# Editing a nanobody against a HipA domain protein

The target is a HipA N-terminal subdomain 1 domain-containing protein from Rhodobacterales.

Target sequence: MLFTARHGLSQSQIAFVRYPDLSALPDRPGLFALLGPRSAGQAGPLYFGHADHSMLRQIPQDPGFGHAIRRGLTGFAAAYLPSGVDPRALVDALAANYDAPVNAAAHALAEIEHAQAKIHKKSRARQLIAH

Starting nanobody, numbered sequentially along the chain: QVQLVESGGGLVQAGGSLRLSCAASGFTFEIYDVAWYRQAPGKEREWVAAINIFVGATRYADSVKGRFTISRDNAKNTVYLQMNSLKPEDTAVYYCNVQAIDDGDRVYTYWGQGTQVTVSA

This is the structural model for those sequences.
Amino acid sequence: MLFTARHGLSQSQIAFVRYPDLSALPDRPGLFALLGPRSAGQAGPLYFGHADHSMLRQIPQDPGFGHAIRRGLTGFAAAYLPSGVDPRALVDALAANYDAPVNAAAHALAEIEHAQAKIHKKSRARQLIAH
Amino acid sequence: QVQLVESGGGLVQAGGSLRLSCAASGFTFEIYDVAWYRQAPGKEREWVAAINIFVGATRYADSVKGRFTISRDNAKNTVYLQMNSLKPEDTAVYYCNVQAIDDGDRVYTYWGQGTQVTVSA
């Protein structure tokens, strides 16, 4: 199956191989997609990530994995890590292009936590001035 | 204590049928996926079929599509593999593979001890 990463006006198509189960995953580095129910009940990407050493061992410990399971994870897809590209940037581009809900929820939570940290710093500064 | 018990293996003639069972007990975590794997002598273990417990979706290897059916008990603690139109190349030890998740989102993998299926010509 093909997934497209968009970079402004440029785009890359990446060939992913389907794997039906966690225990069937290859013991190698890679880009991965966690697949499950999307619109109309068809399987599609819930989450994109990467493993620098072993997808078989690292996917079970990825913070997106439990969230994908809770959304009805039914399959996996994997590709080789491209040379000369930051895999984190590539994962972000894939997740954005497909509106992967687990990546989107993780990004939204991080933005809320960042905004809350700024509010907390302002409150502490006001407390110190008052004393 | 966690236990997975496969049963239903045996000797059958080509064209015959068997039903394998995977009974899970002692789990304190949520089982979300149950699969069958098989391993013939001198070969690597291969995936055969799986069922997602949360959504009920079933998946099959191309070599068994239309012949094998995976299903679950309504109580969700036993999974079956109905094997029809059996061929000698289906001869293998069949293993139940269970994926479970705890309330901290950690994932655990369990394997049964296997049940022998022998299909004679």

Every structure and binding outcome described here is a computed prediction, not a measurement.

1. The first mutant carries N97T in the nanobody's CDR3, and its predicted affinity is far lower than that of the starting baseline. Asn97 hydrogen-bonds to the target's Ser23, whereas with Thr97 the nanobody cannot be placed reliably. The shorter, branched threonine may be unable to reach that partner.

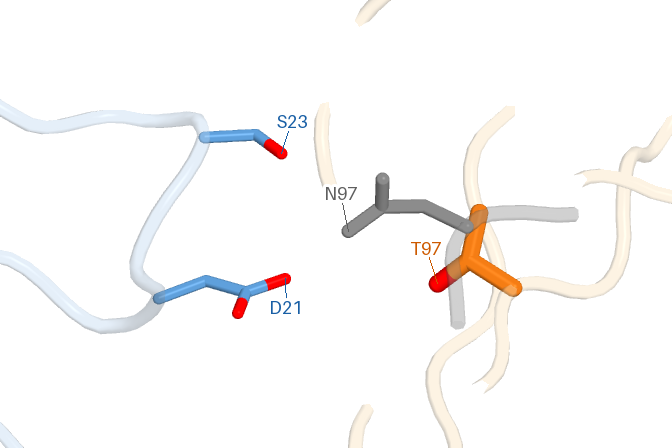
N97T near target Asp21 and Ser23, with the old side chain in gray, the new one in orange and target residues in blue. The close-ups each come from a single predicted structure, whose polar contacts are dashed; the discussion ignores those that don't recur across predictions.

2. F54W, in CDR2, has a negative predicted effect. Phe54 rests against the target's Ile69. Tryptophan keeps that contact and extends to target Arg70, but the nanobody's Glu30 loses its salt bridge to that arginine. The larger ring probably disturbs more than it adds.

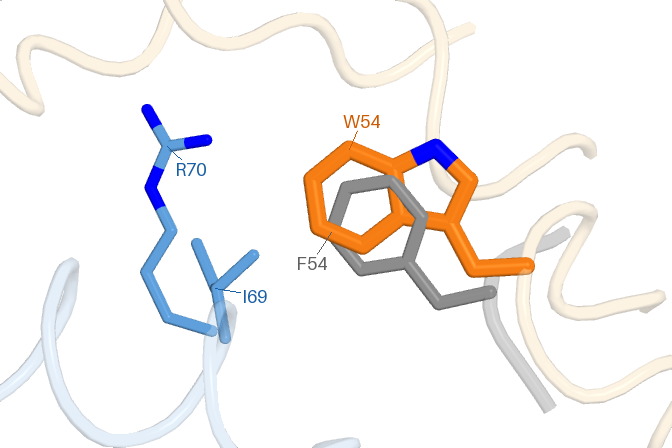
F54W with target Ile69 and Arg70.

3. With D105Q in CDR3, predicted affinity is much lower. Asp105 lies against Gly66 on a target helix and forms a salt bridge with its Arg70, while the mutant finds no dependable binding arrangement. Glutamine is both longer and uncharged, and this mutant alone cannot separate the two changes.

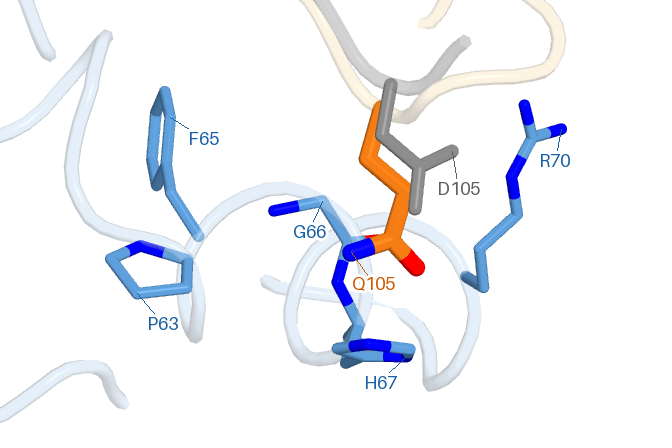
D105Q laid onto the earlier design's pose, with target Phe65, Gly66, His67 and Arg70.

4. Q99V, also in CDR3, gives higher predicted affinity and becomes the baseline. Gln99 touches the target's Leu22 and hydrogen-bonds to its Ser23. Valine keeps only the leucine contact, a natural match for a nonpolar side chain. Elsewhere, the nanobody's Tyr32 and Tyr37 gain hydrogen bonds to the target backbone at Leu73 and Ser23, respectively, while its Asn52 and Arg59 let go of target Thr74. The smaller residue may allow the surfaces to settle into a better fit.

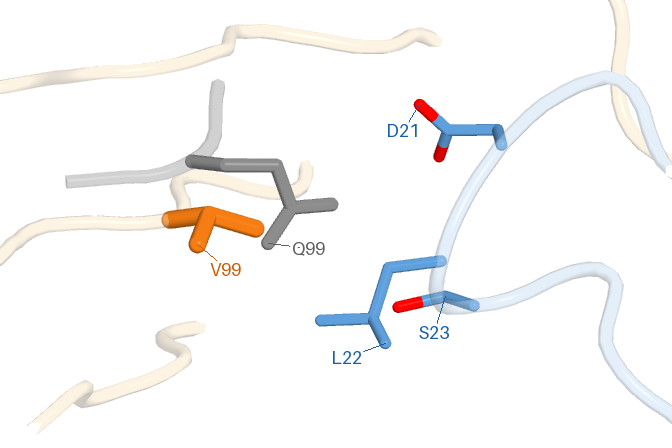
Q99V beside target Asp21, Leu22 and Ser23.

5. The predicted effect of T109I in CDR3 is positive, and the edit is carried forward. Thr109 contacts the target's Pro60, and isoleucine reaches both that proline and target Leu22. Trading a hydroxyl for more hydrocarbon likely covers this nonpolar patch better.

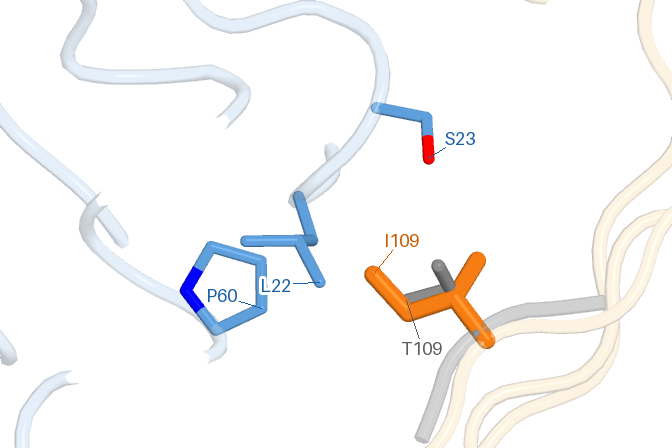
T109I with target Leu22, Ser23 and Pro60.

6. D105G leaves predicted affinity far lower. In the current baseline, Asp105 nestles against the target's Gly66, His67 and Arg70, with a hydrogen bond to the histidine and a salt bridge to the arginine. With glycine, no convincing complex emerges. Removing the side chain takes away the source of those interactions and may also loosen CDR3.

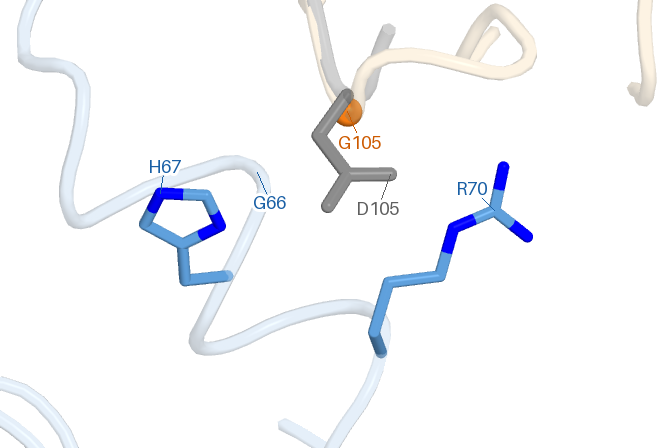
D105G laid onto the earlier design's pose, with target Gly66, His67 and Arg70.

7. For D102Y in CDR3, the predicted effect is strongly negative. Asp102 hydrogen-bonds to the target's Arg70 through its own backbone. Tyr102 makes no lasting contact with the target, and the nanobody's Asp105 slips off target Gly66. Since tyrosine has the same backbone atoms, the aspartate may matter indirectly, by supporting the shape of the loop.

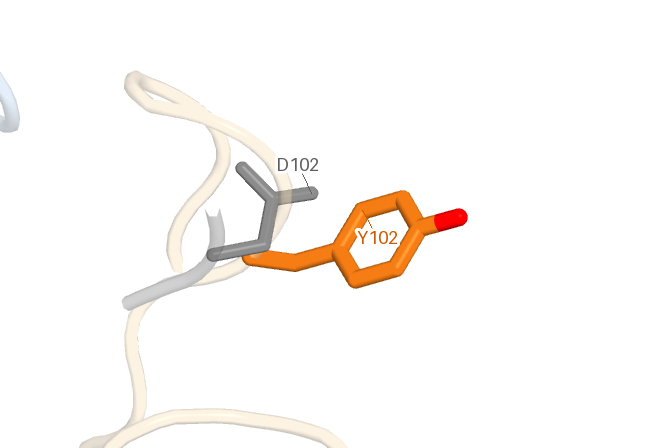
D102Y, with no target residue close enough to be drawn.

8. Predicted affinity is higher with D33N in CDR1, so this edit joins the baseline. Asp33 puts a negative charge close to the target's equally negative Asp21. Asparagine is nearly the same size but neutral, and it donates a hydrogen bond to that aspartate. The gain could come from relieved repulsion, the new bond or both.

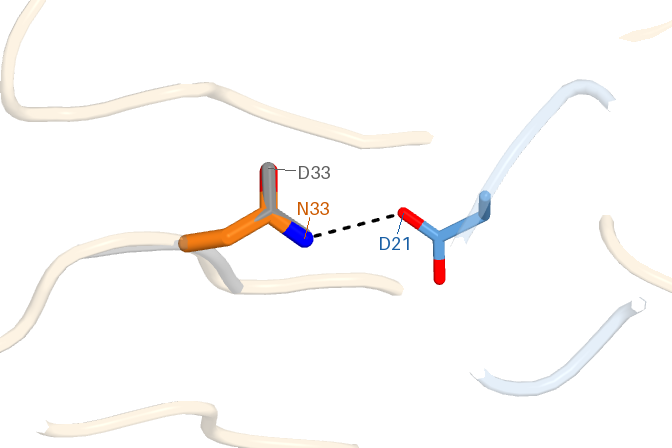
D33N beside target Asp21.

9. N52Y in CDR2 lowers predicted affinity. Asn52 hydrogen-bonds to the backbone of target Leu73. Tyrosine instead bonds to the target's Pro20 backbone and to Asp21, and leans on Thr74. Other contacts shift too: the nanobody's Val55 meets target Gly72, its Val99 leaves target Leu22, and its Arg59 exchanges the Pro20 hydrogen bond and Asp21 salt bridge for a bond to the Thr74 backbone. Tyrosine seems to displace a better partner for that acidic loop.

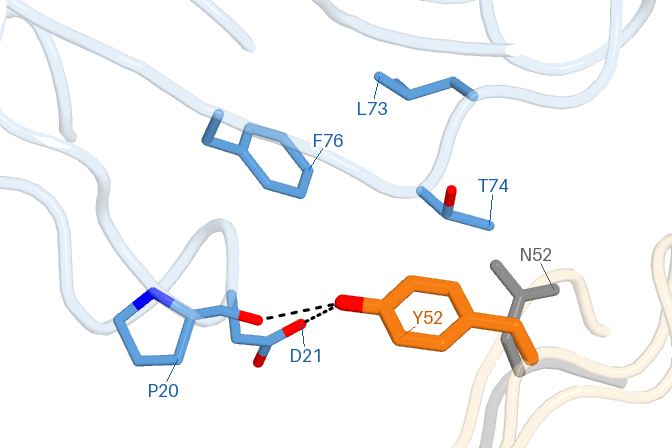
N52Y among target Pro20, Asp21, Leu73, Thr74 and Phe76.

10. Back in CDR3, N97L has a negative predicted effect. The hydrogen bond from Asn97 to target Ser23 disappears, and leucine only grazes that serine and nearby Asp21. The nanobody's Val99 also parts from target Leu22. Together with the threonine mutant, this suggests that the position needs both a polar group and suitable reach.

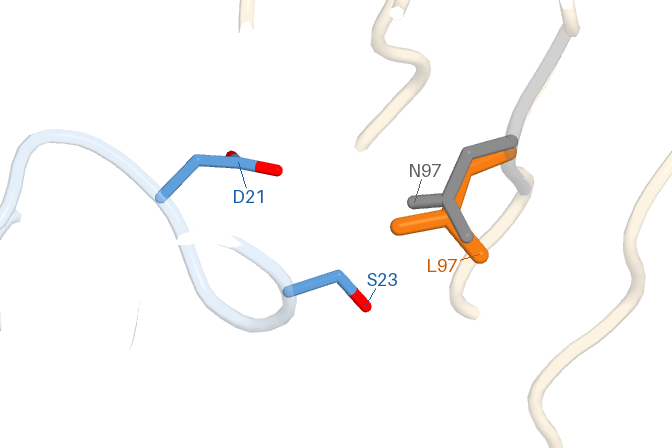
N97L near target Asp21 and Ser23.

11. The CDR3 mutant I101M comes out with lower predicted affinity. Both side chains lie against the target's Gly66, Ile69 and Arg70, so their own contacts do not explain the drop. However, the nanobody's Asp105 no longer sits snugly against target His67 and Arg70. Branched isoleucine may brace the loop better than flexible methionine.

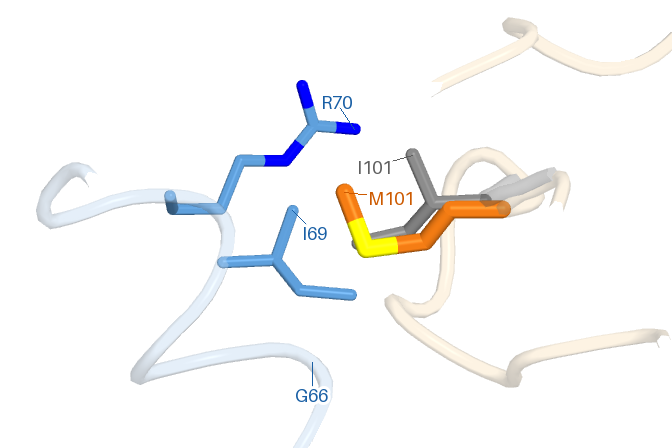
I101M with target Gly66, Ile69 and Arg70.

12. D105N leaves predicted affinity about the same, and the baseline keeps Asp105. Asparagine stays against target Gly66 and replaces the salt bridge to Arg70 with a hydrogen bond, while the His67 contacts drop away. Given the glutamine and glycine mutants, an aspartate-sized polar side chain appears to matter more here than charge.

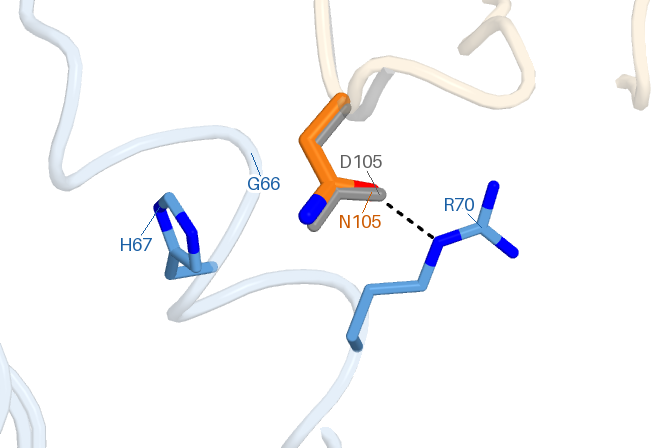
D105N beside target Gly66, His67 and Arg70.

13. R59H in CDR2 has a large negative predicted effect. Arg59 hydrogen-bonds to the target's Pro20 backbone and forms a salt bridge with Asp21. Histidine merely rests on the proline, and the nanobody's Val99 loses touch with target Leu22. Shorter and mostly neutral, histidine probably lacks the reach and charge that suit this loop.

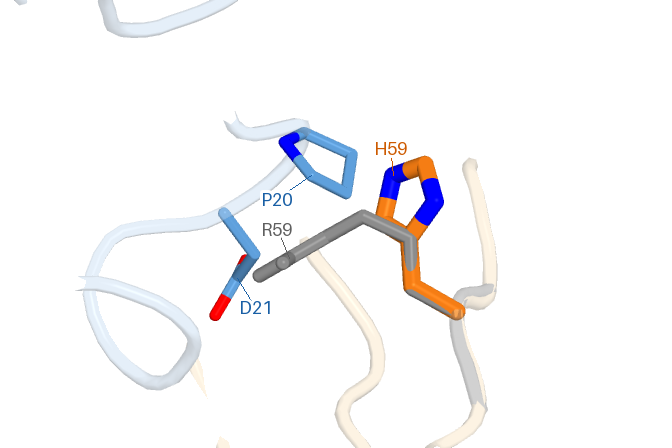
R59H with the old binder laid onto the new pose, near target Pro20 and Asp21.

14. The predicted effect of N33S is roughly neutral, so Asn33 stays. Serine gives up the hydrogen bond to target Asp21 and finds no consistent replacement, while the nanobody's Val99 moves from target Leu22 to Phe65. That bond therefore looks dispensable, and the earlier gain at position 33 probably comes mainly from removing the negative charge.

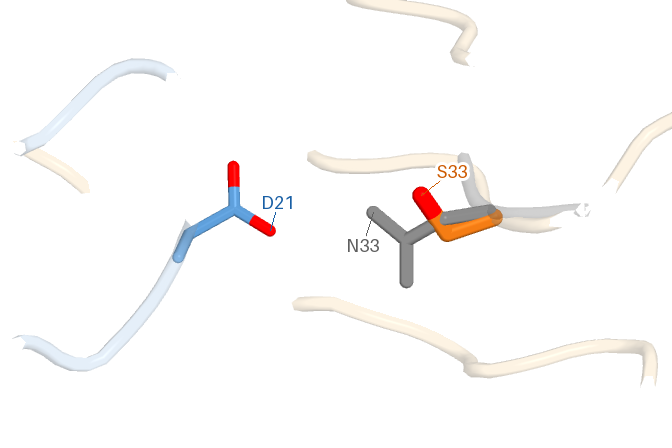
N33S beside target Asp21.

15. With I101Q, predicted affinity is much lower. Glutamine still touches target Ile69 and adds a hydrogen bond to the Gly66 backbone, but lacks isoleucine's close fit against Gly66 and Arg70. The nanobody also loses the Glu30 salt bridge to Arg70 and the packing between Asp105 and target His67. As with methionine, the result suggests that this helix face prefers a compact, branched, nonpolar side chain.

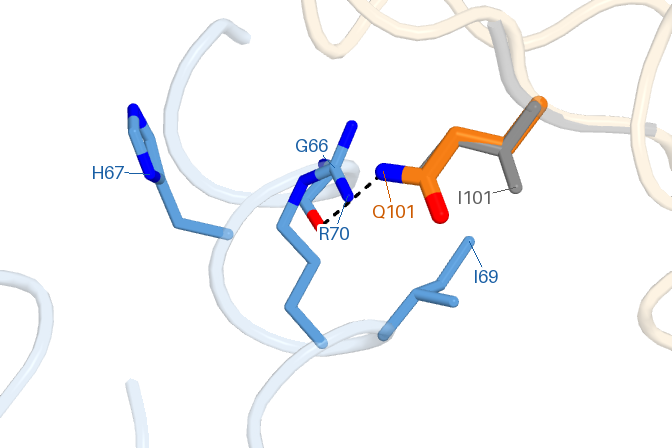
I101Q among target Gly66, His67, Ile69 and Arg70.

The best design overall combines Q99V, T109I and D33N. Its predicted affinity is far higher than that of the starting nanobody, and its interface is modelled with confidence.

Final sequence: QVQLVESGGGLVQAGGSLRLSCAASGFTFEIYNVAWYRQAPGKEREWVAAINIFVGATRYADSVKGRFTISRDNAKNTVYLQMNSLKPEDTAVYYCNVVAIDDGDRVYIYWGQGTQVTVSA

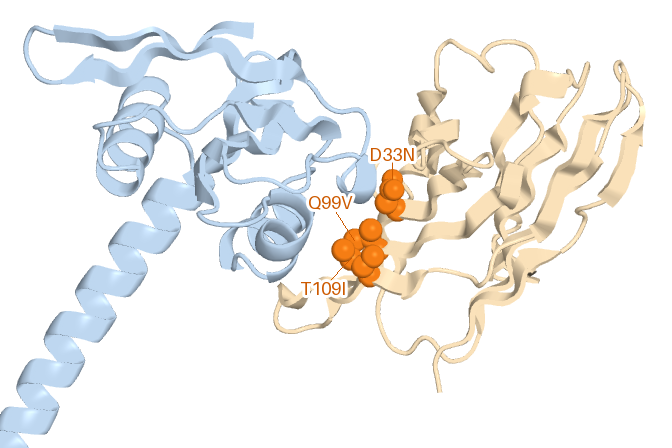
The whole final complex, with the target in pale blue, the nanobody in pale orange and the side chains changed by D33N, Q99V and T109I as orange spheres.

The predictions favor a binder that matches three parts of this target. Around the target's Pro20, Asp21 and Ser23, they favor a long, positive Arg59, a small, neutral polar residue at 33 and a hydrogen-bonding Asn97, alongside the untested framework contacts of Tyr37, Trp47 and Trp111. Over the target's Leu22 and Pro60, they favor branched nonpolar residues, Val99 and Ile109. Along the target helix from Gly66 to Arg70, they favor Ile101, Asp102 and either aspartate or asparagine at 105, with Glu30 paired to the arginine.

They argue against a negative charge at binder position 33, histidine at 59, bulkier aromatics at 52, 54 or 102, and threonine or leucine at 97. Longer, flexible side chains at 101 or 105 are also disfavored, as is glycine at 105, and a new contact tends not to pay when it disrupts a neighboring salt bridge.